# Shaping an antibody against an ArsR family regulator

The starting design was an antibody Fv set against a largely helical face of a bacterial ArsR family transcriptional regulator.

Target: MRPLTHPSTDDVSLEAILHALSDPVRMAIYAELEHADGPQSCTRFATALERGIPKSTLSQHFRVLREAGLVHSERQGVEMRNTSRRADIDRRFPGLLDAIMSAYRQQMGERSTPAS

Starting design: VH: QVQLQQSGPRLVRPSQTLSLTCAISGDSVSNSLIAWNWIRQSPSRGLEWLGYTFYYRGWKNDYAVSVKSRITVNPDTSRNQFTLQLNSVTPEDTALYYCARSVLGRTIDYWGQGTLVTVSS VL: QSALTQPASVSGSPGQSITISCTGTSSDVVDINYASWYQQHPDKAPKVLLYYASKRPSGVSSRFSGSKSGNTASLTISGLQAEDQADYHCSSLGTEPAYVFGGGTKLTVL

Co-folded model of the target and the binder:
């Protein structure tokens, strides 16, 4: 098996993050991982999306997120487990993901919370 | 504060087409990866998902196998609404019909008020 | 027959905790990791309480909590109140249909 590529925190670029999150499917994937309590298999989330989005396209989306430094992926048997690298991105670019996620929630019709 | 407001006739005769409309406020029907669903509820079947439409590089649809041959769900971007069209109805299609918003691949988070549709002679 | 099974009814007294189960028949048909719970009062539309088995949307009381084990999702209502008397529905992602619903559970508060 080929090793999965994950940039170090110091190698994460702003351009790569913005590019990765500019696609609505990649944004939705990342937002879903932010709500997860632990690693998720991309298979079940991808299966729900595959009723309208091809498997190969979804696999490529996970690769783009991983190579941008937003997602950590590891193989567990036949499944790929994905988690958010939120802490690394917050250290690299303080406040960036908070702003992006707040704007995303507003665009999706979610009410602002008084948490910030 | 997404709100879904339904409209449409409450009585439809067998073999005719049931048509319902759902007007959206607080969101756009073309919002990416938001799916716009129709769901119905009856005493014998409970809640039953019928189908949805969503926009991602063009409009996409998917429908439950049980109704796939008779159903169409269409967006209307100019009026910010979406419609249900169910052809060739029978009394078994009598139900309380809901439109609903979902984040594709997650959950249904907003429901319309419901429209009771009776199919009878 | 739904691929998600709920008890037809449950009851409890004010102040108690109650739990409603939602069991999938097979992981190939329905993925309980994506379970959602909806509350429906008479003559009202369903309202989402929980999604992804245990996540609570903004504005939903912390008295509602969820868990999963095996093929079963559970909704727990703590500090039961009279206004909790309603129908409770579970749903999850399936292979067909895309959204599978349980048969519903009528909660009576005695």
């Amino acid at each position: 098996m080929r090793p999965l590529t994950h940039p170090s925190t110091d190698d994460v670029s702003l351009e790569a993050i913005l590019h990765a999150l500019s696609d609505p499917v990649r944004m939705a994937i990342y937002a879903e991982l932010e709500h997860a309590d632990g690693p998720q298999s991309c298979t079940r989330f991808a299966t729900a999306l595959e009723r309208g989005i091809p498997k190969s396209t979804l696999s490529q989306h996970f690769r783009v997120l991983r190579e941008a430094g937003l997602v950590h992926s590891e193989r567990q048997g036949v499944e790929m487990r994905n988690t958010s690298r939120r802490a690394d991105i917050d250290r690299r670019f303080p406040g960036l993901l908070d702003a992006i996620m707040s704007a995303y929630r507003q665009q999706m019709g979610e009410r602002s919370t008084p948490a910030s | 504060q997404v709100q879904l407001q339904q409209s449409g006739p409450r009585l439809v005769r067998p073999s005719q087409t049931l048509s319902l409309t759902c007007a959206i406020s607080g969101d756009s029907v073309s919002n990416s990866l938001i799916a716009w669903n129709w769901i119905r509820q009856s005493p014998s079947r409970g809640l039953e998902w019928l189908g949805y439409t969503f926009y991602y590089r063009g409009w996409k649809n998917d429908y439950a196998v049980s109704v796939k041959s008779r159903i169409t769900v269409n967006p209307d971007t100019s009026r910010n609404q979406f419609t249900l069209q169910l052809n060739s109805v029978t009394p078994e299609d009598t139900a309380l019909y809901y439109c609903a918003r979902s984040v594709l691949g997650r959950t249904i988070d907003y429901w319309g008020q419901g429209t009771l549709v009776t199919v009878s002679s | 027959q739904s691929a998600l099974t709920q008890p037809a009814s449950v009851s409890g007294s004010p102040g108690q905790s109650i739990t409603i189960s939602c069991t999938g028949t097979s992981s190939d048909v329905v993925d309980i990791n994506y379970a959602s719970w909806y509350q429906q009062h008479p003559d009202k539309a369903p309202k989402v309480l929980l999604y992804y088995a245990s996540k609570r949307p903004s504005g939903v009381s912390s008295r509602f909590s969820g868990s999963k084990s095996g093929n079963t999702a559970s909704l727990t209502i703590s500090g039961l109140q009279a206004e909790d008397q309603a129908d409770y529905h579970c749903s999850s992602l399936g292979t067909e249909p895309a959204y599978v619903f349980g048969g519903g559970t009528k909660l009576t508060v005695l």

Numbering is sequential along each chain, and binder residues carry VH or VL. VH CDR-H1 and CDR-H2 covered target D23, P24 and V25, while CDR-H3 reached target E32, L49 and M108. Acidic binder side chains paired with target R44 and R51. All structures here were predicted and their interfaces assessed by computer, so no outcome is a measurement.

## 1. VL S54F

VL S54 in CDR-L2 had no consistent target contact. Phenylalanine there made a poorer predicted binder. The candidate could not be placed reliably, so contacts do not explain the loss.

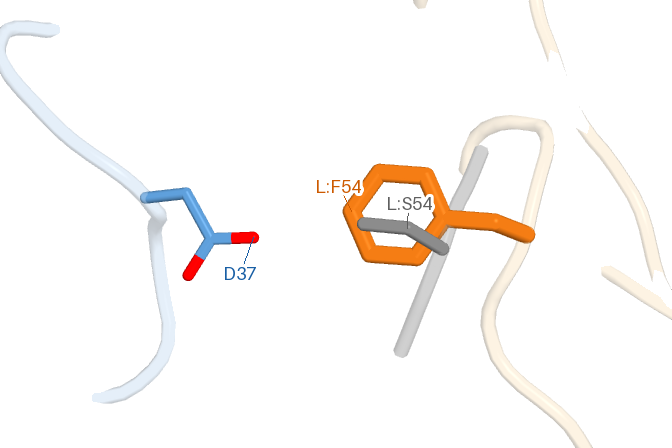
VL S54F near target D37, with the old side chain gray, the new one orange and target residues blue. Dashes in these pictures mark polar contacts in a single prediction; the text goes by what most predictions agree on, which may be fewer bonds.

## 2. VH D109A

VH D109 in CDR-H3 also lacked a regular partner. The alanine candidate outperformed the start in silico and became the best design so far. Alanine made no steady contact either, and VL D31 lost its salt bridge to target R44. Removing a charge may have helped indirectly, but the contacts leave the gain unexplained.

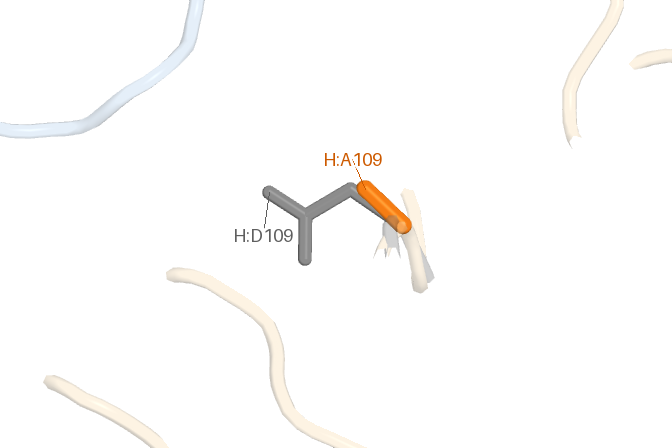
VH D109A, with the old binder laid onto the new pose and no target residue close enough to draw.

## 3. VH L33E / VL D31S

VH L33 in CDR-H1 rested against target P24 and V25, and VL D31 in CDR-L1 against target R44. Replacing both brought a large predicted loss, with no dependable pose. A charge on that nonpolar patch is a plausible cause, though neither substitution was tested alone.

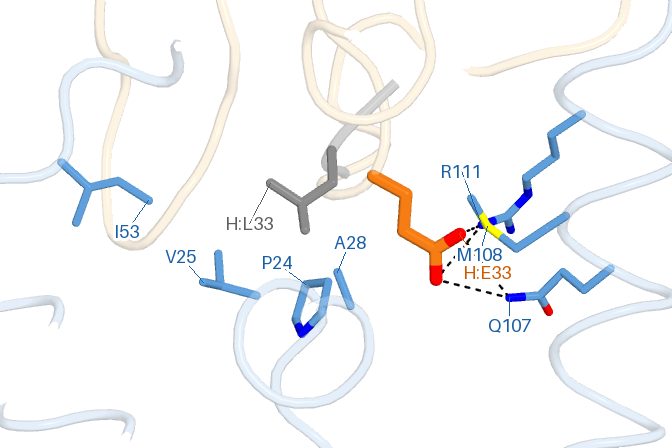
VH L33E among target residues including P24, V25 and M108.

## 4. VL L93E/G94W

In CDR-L3, VL L93 leaned on target R44, which VL G94 only grazed. This candidate underperformed in silico. Neither new residue held a contact, the pose shifted, and VL D31 slipped off target R44. Losing leucine's packing or glycine's flexibility may have disturbed the loop.

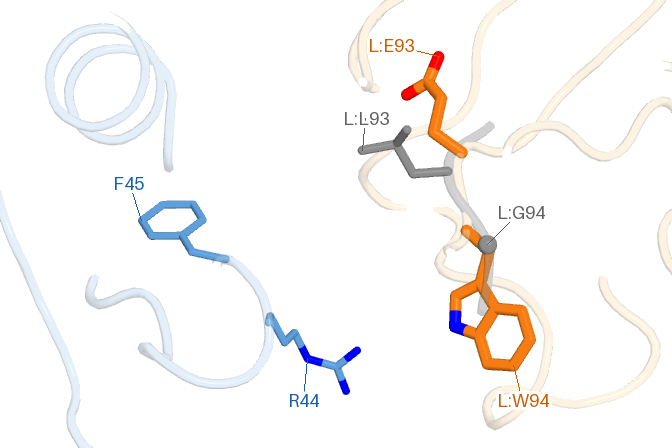
VL L93E/G94W beside target R44 and F45.

## 5. VL Y52N/A98W

VL Y52 in CDR-L2 hydrogen-bonded to target E32 and lay against target H35, while VL A98 in CDR-L3 touched target R51. The pair was predicted to impair binding. Tryptophan reached target A48 as well as R51, but asparagine kept none of tyrosine's contacts, a loss that may have outweighed the added packing.

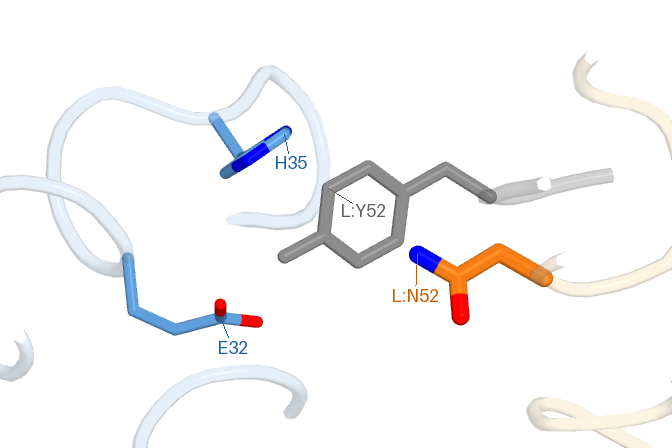
VL Y52N with target E32 and H35.

## 6. VH R106Q

VH R106 in CDR-H3 formed salt bridges with target E32 and E110, touched F45 and hydrogen-bonded to the A28 backbone. Glutamine gave a far poorer predicted binder. No trustworthy pose emerged, probably because a shorter, neutral side chain could not replace those charge pairs.

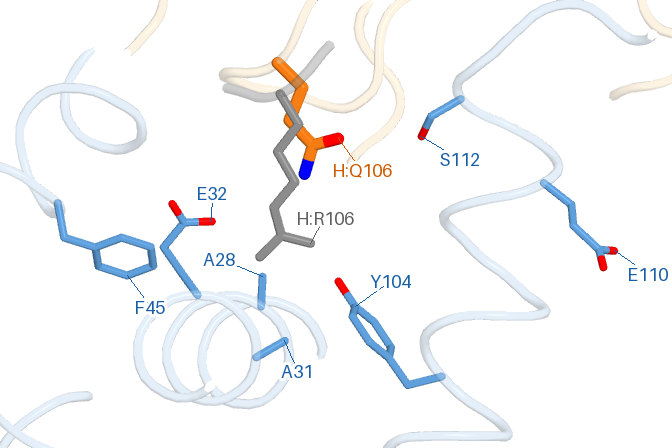
VH R106Q among target residues including A28, E32, F45 and E110.

## 7. VH F54P/Y56F

In CDR-H2, VH F54 sat against target G52. VH Y56 hydrogen-bonded to target D23 and H61 while nestling among P24, V25 and I53. The predicted loss was large, and the pose became uncertain. Proline may have distorted the loop, and phenylalanine lacks tyrosine's bonding hydroxyl, so either could be responsible.

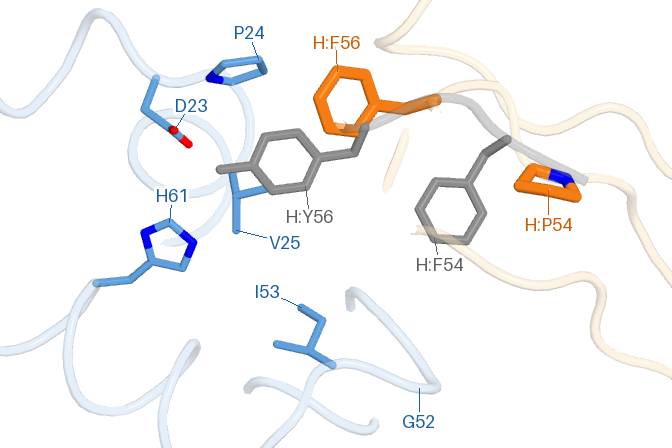
VH F54P/Y56F with target D23, P24, V25, G52, I53 and H61.

## 8. VL T95S

VL T95 in CDR-L3 hydrogen-bonded to target R44 and, through its backbone, to target R51. Serine left predicted binding about level, and threonine stayed. Only the backbone bond survived, suggesting that the bond to target R44 added little.

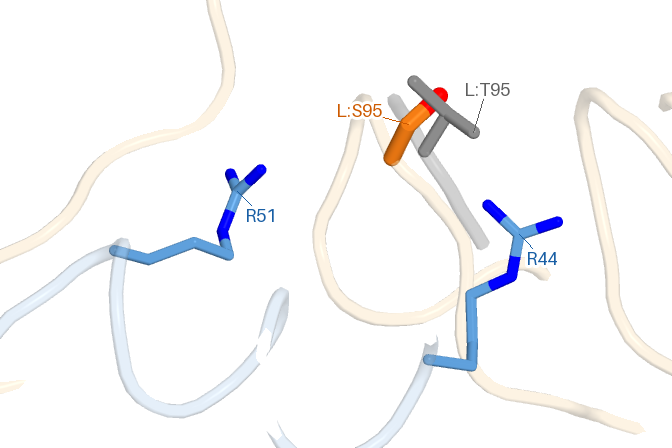
VL T95S with target R44 and R51.

## 9. VH F54Y / VL A98L

VH F54 met target G52, and VL A98 met target R51. Changing both yielded a better predicted binder, now the best design so far. Tyrosine only brushed target G52 and I53, whereas leucine spanned target A48 and R51. The added nonpolar contact may have helped, but credit cannot be divided between the substitutions.

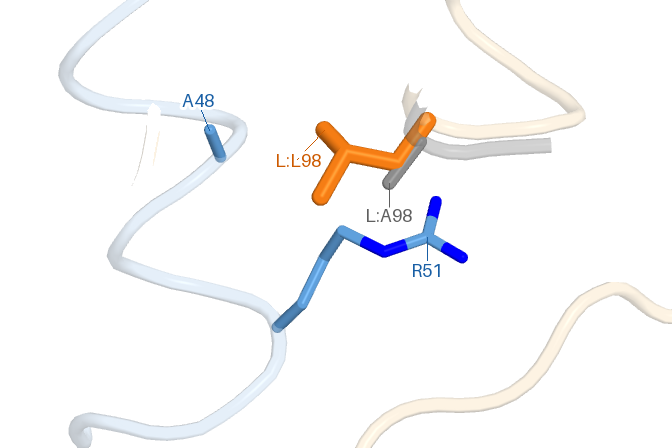
VL A98L beside target A48 and R51.

## 10. VH R101Y

VH R101 in CDR-H3 hydrogen-bonded to the backbone of target M108. With tyrosine, the candidate underperformed in silico. The new residue bonded to the backbone of target R111 instead, and the pose shifted. Contacts formed with target R111 and S112, but VH Y56 lost its packing against target I53, as did VH D62 against target R51, apparently a poor trade.

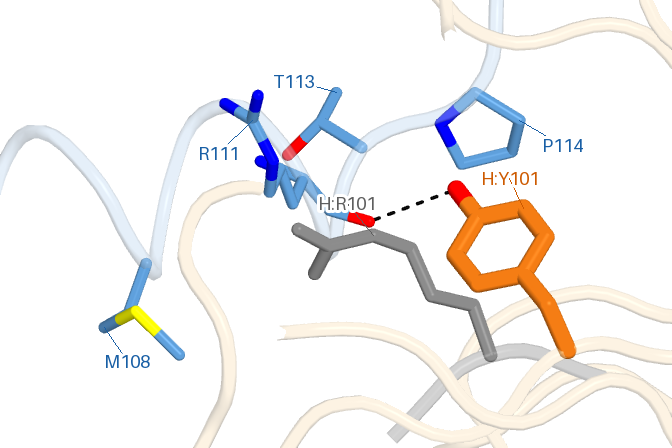
VH R101Y with target M108, R111, T113 and P114.

## 11. VH L33D

VH L33, still covering target P24 and V25, was now changed alone. Aspartate was predicted to impair binding severely, and no reliable placement was found. Together with the earlier glutamate candidate, this suggests that the nonpolar patch tolerates an acidic neighbour badly.

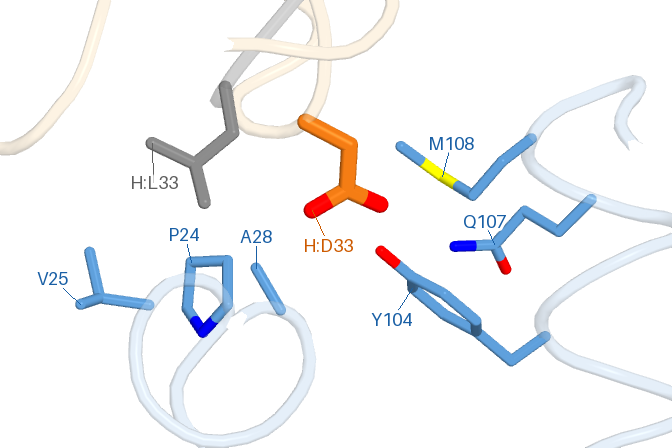
VH L33D laid onto the earlier design's pose, near target residues including P24 and V25.

## 12. VH R101K/G105L

In CDR-H3, VH R101 bonded to the target M108 backbone, while VH G105 skimmed target F45 and A48. The result was a predicted gain, and both substitutions were carried forward. Leucine settled against target F45, A48 and L49, as VH L104 lost touch with the last of these. Lysine bonded to the target R111 backbone. Tyrosine had made that bond without benefit, so hydrophobic burial by leucine is an appealing explanation, though it was never isolated.

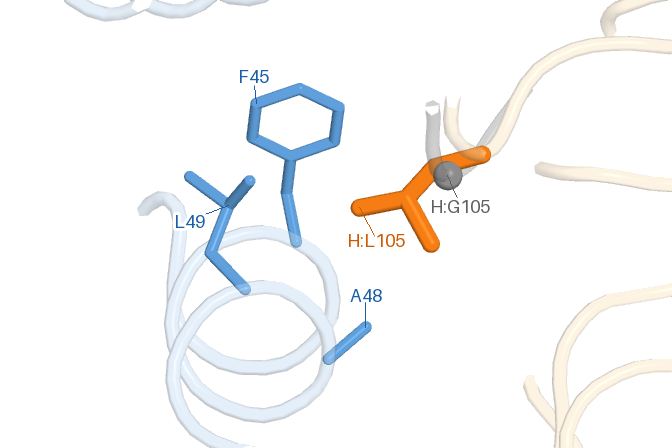
VH G105L with target F45, A48 and L49.

## 13. VH V103D / VL E96Y

VH V103 in CDR-H3 lay against target M108 and S112, and VL E96 in CDR-L3 formed a salt bridge with target R51. This was a far poorer predicted binder, without a credible pose. Placing a charge against methionine, removing the salt bridge, or both could account for it.

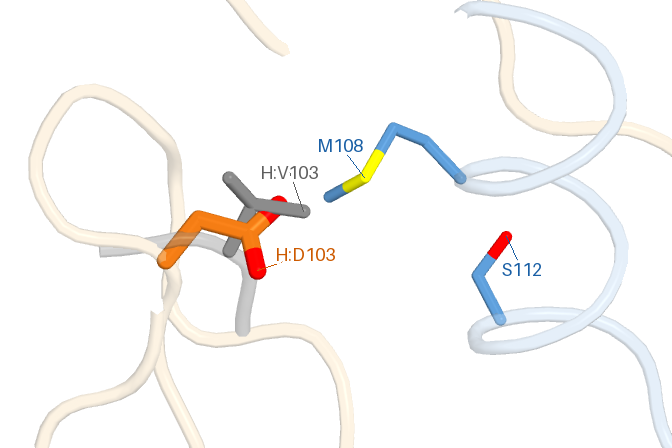
VH V103D beside target M108 and S112.

## 14. VL Y34H

VL Y34 in CDR-L1 hydrogen-bonded to target E32 and touched target R44. Predicted binding was essentially unchanged, and tyrosine was retained. Histidine preserved both interactions and reached target S41, so either polar ring seems to suit this site.

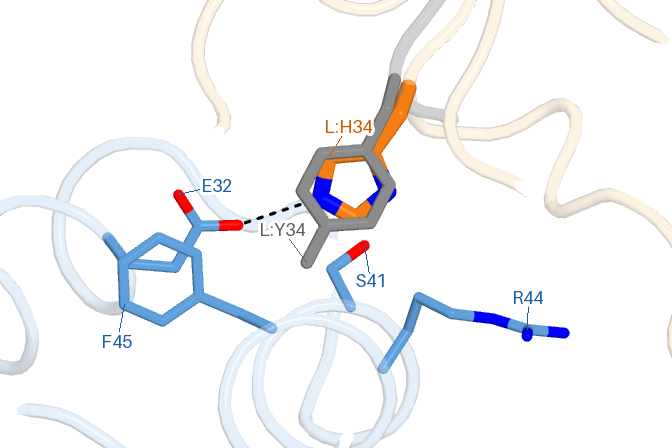
VL Y34H with target E32, S41, R44 and F45.

## What this target wants from a binder

Candidate 12 was the overall best, carrying VH F54Y/R101K/G105L/D109A and VL A98L. It was a far better predicted binder than the start, with a confidently modelled interface.

Final design: VH: QVQLQQSGPRLVRPSQTLSLTCAISGDSVSNSLIAWNWIRQSPSRGLEWLGYTYYYRGWKNDYAVSVKSRITVNPDTSRNQFTLQLNSVTPEDTALYYCAKSVLLRTIAYWGQGTLVTVSS VL: QSALTQPASVSGSPGQSITISCTGTSSDVVDINYASWYQQHPDKAPKVLLYYASKRPSGVSSRFSGSKSGNTASLTISGLQAEDQADYHCSSLGTEPLYVFGGGTKLTVL

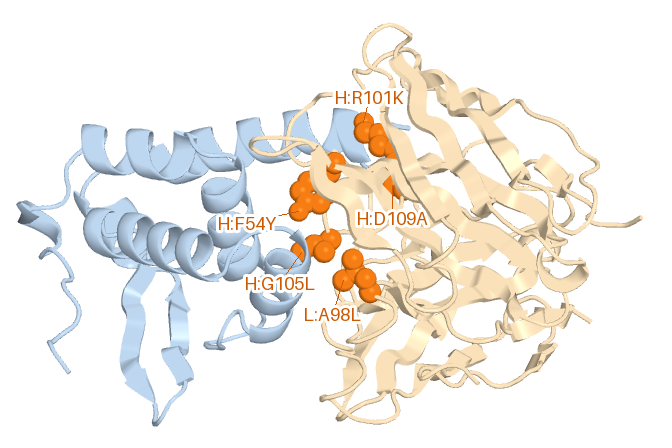
The final complex, with the target pale blue, the binder pale orange and side chains that differ from the start as orange spheres.

The predictions favor nonpolar side chains on the target's hydrophobic patches: VH L33 on P24 and V25, VH V103 on M108, VH L105 on F45, A48 and L49, and VL L98 on A48. They also favor hydrogen-bonding rings, with VH Y56 facing target D23 and H61, and VL Y52 and Y34 (or histidine at VL 34) facing target E32. Complementary charges complete the modelled interface, with VH R57 at target D23, and VH D62 and VL E96 at target R51. Near target R111 to P114, the favored design places VH K101, A109 and Y110. Many of these preferences rest on paired substitutions or contacts alone.

The predictions argue against acids at VH 33 and probably VH 103, aspartate at VH 109, tyrosine at VH 101 and phenylalanine at VL 54. They also favor keeping VH R106: although it had no steady contact in the final model, replacing it earlier with glutamine brought a large predicted loss.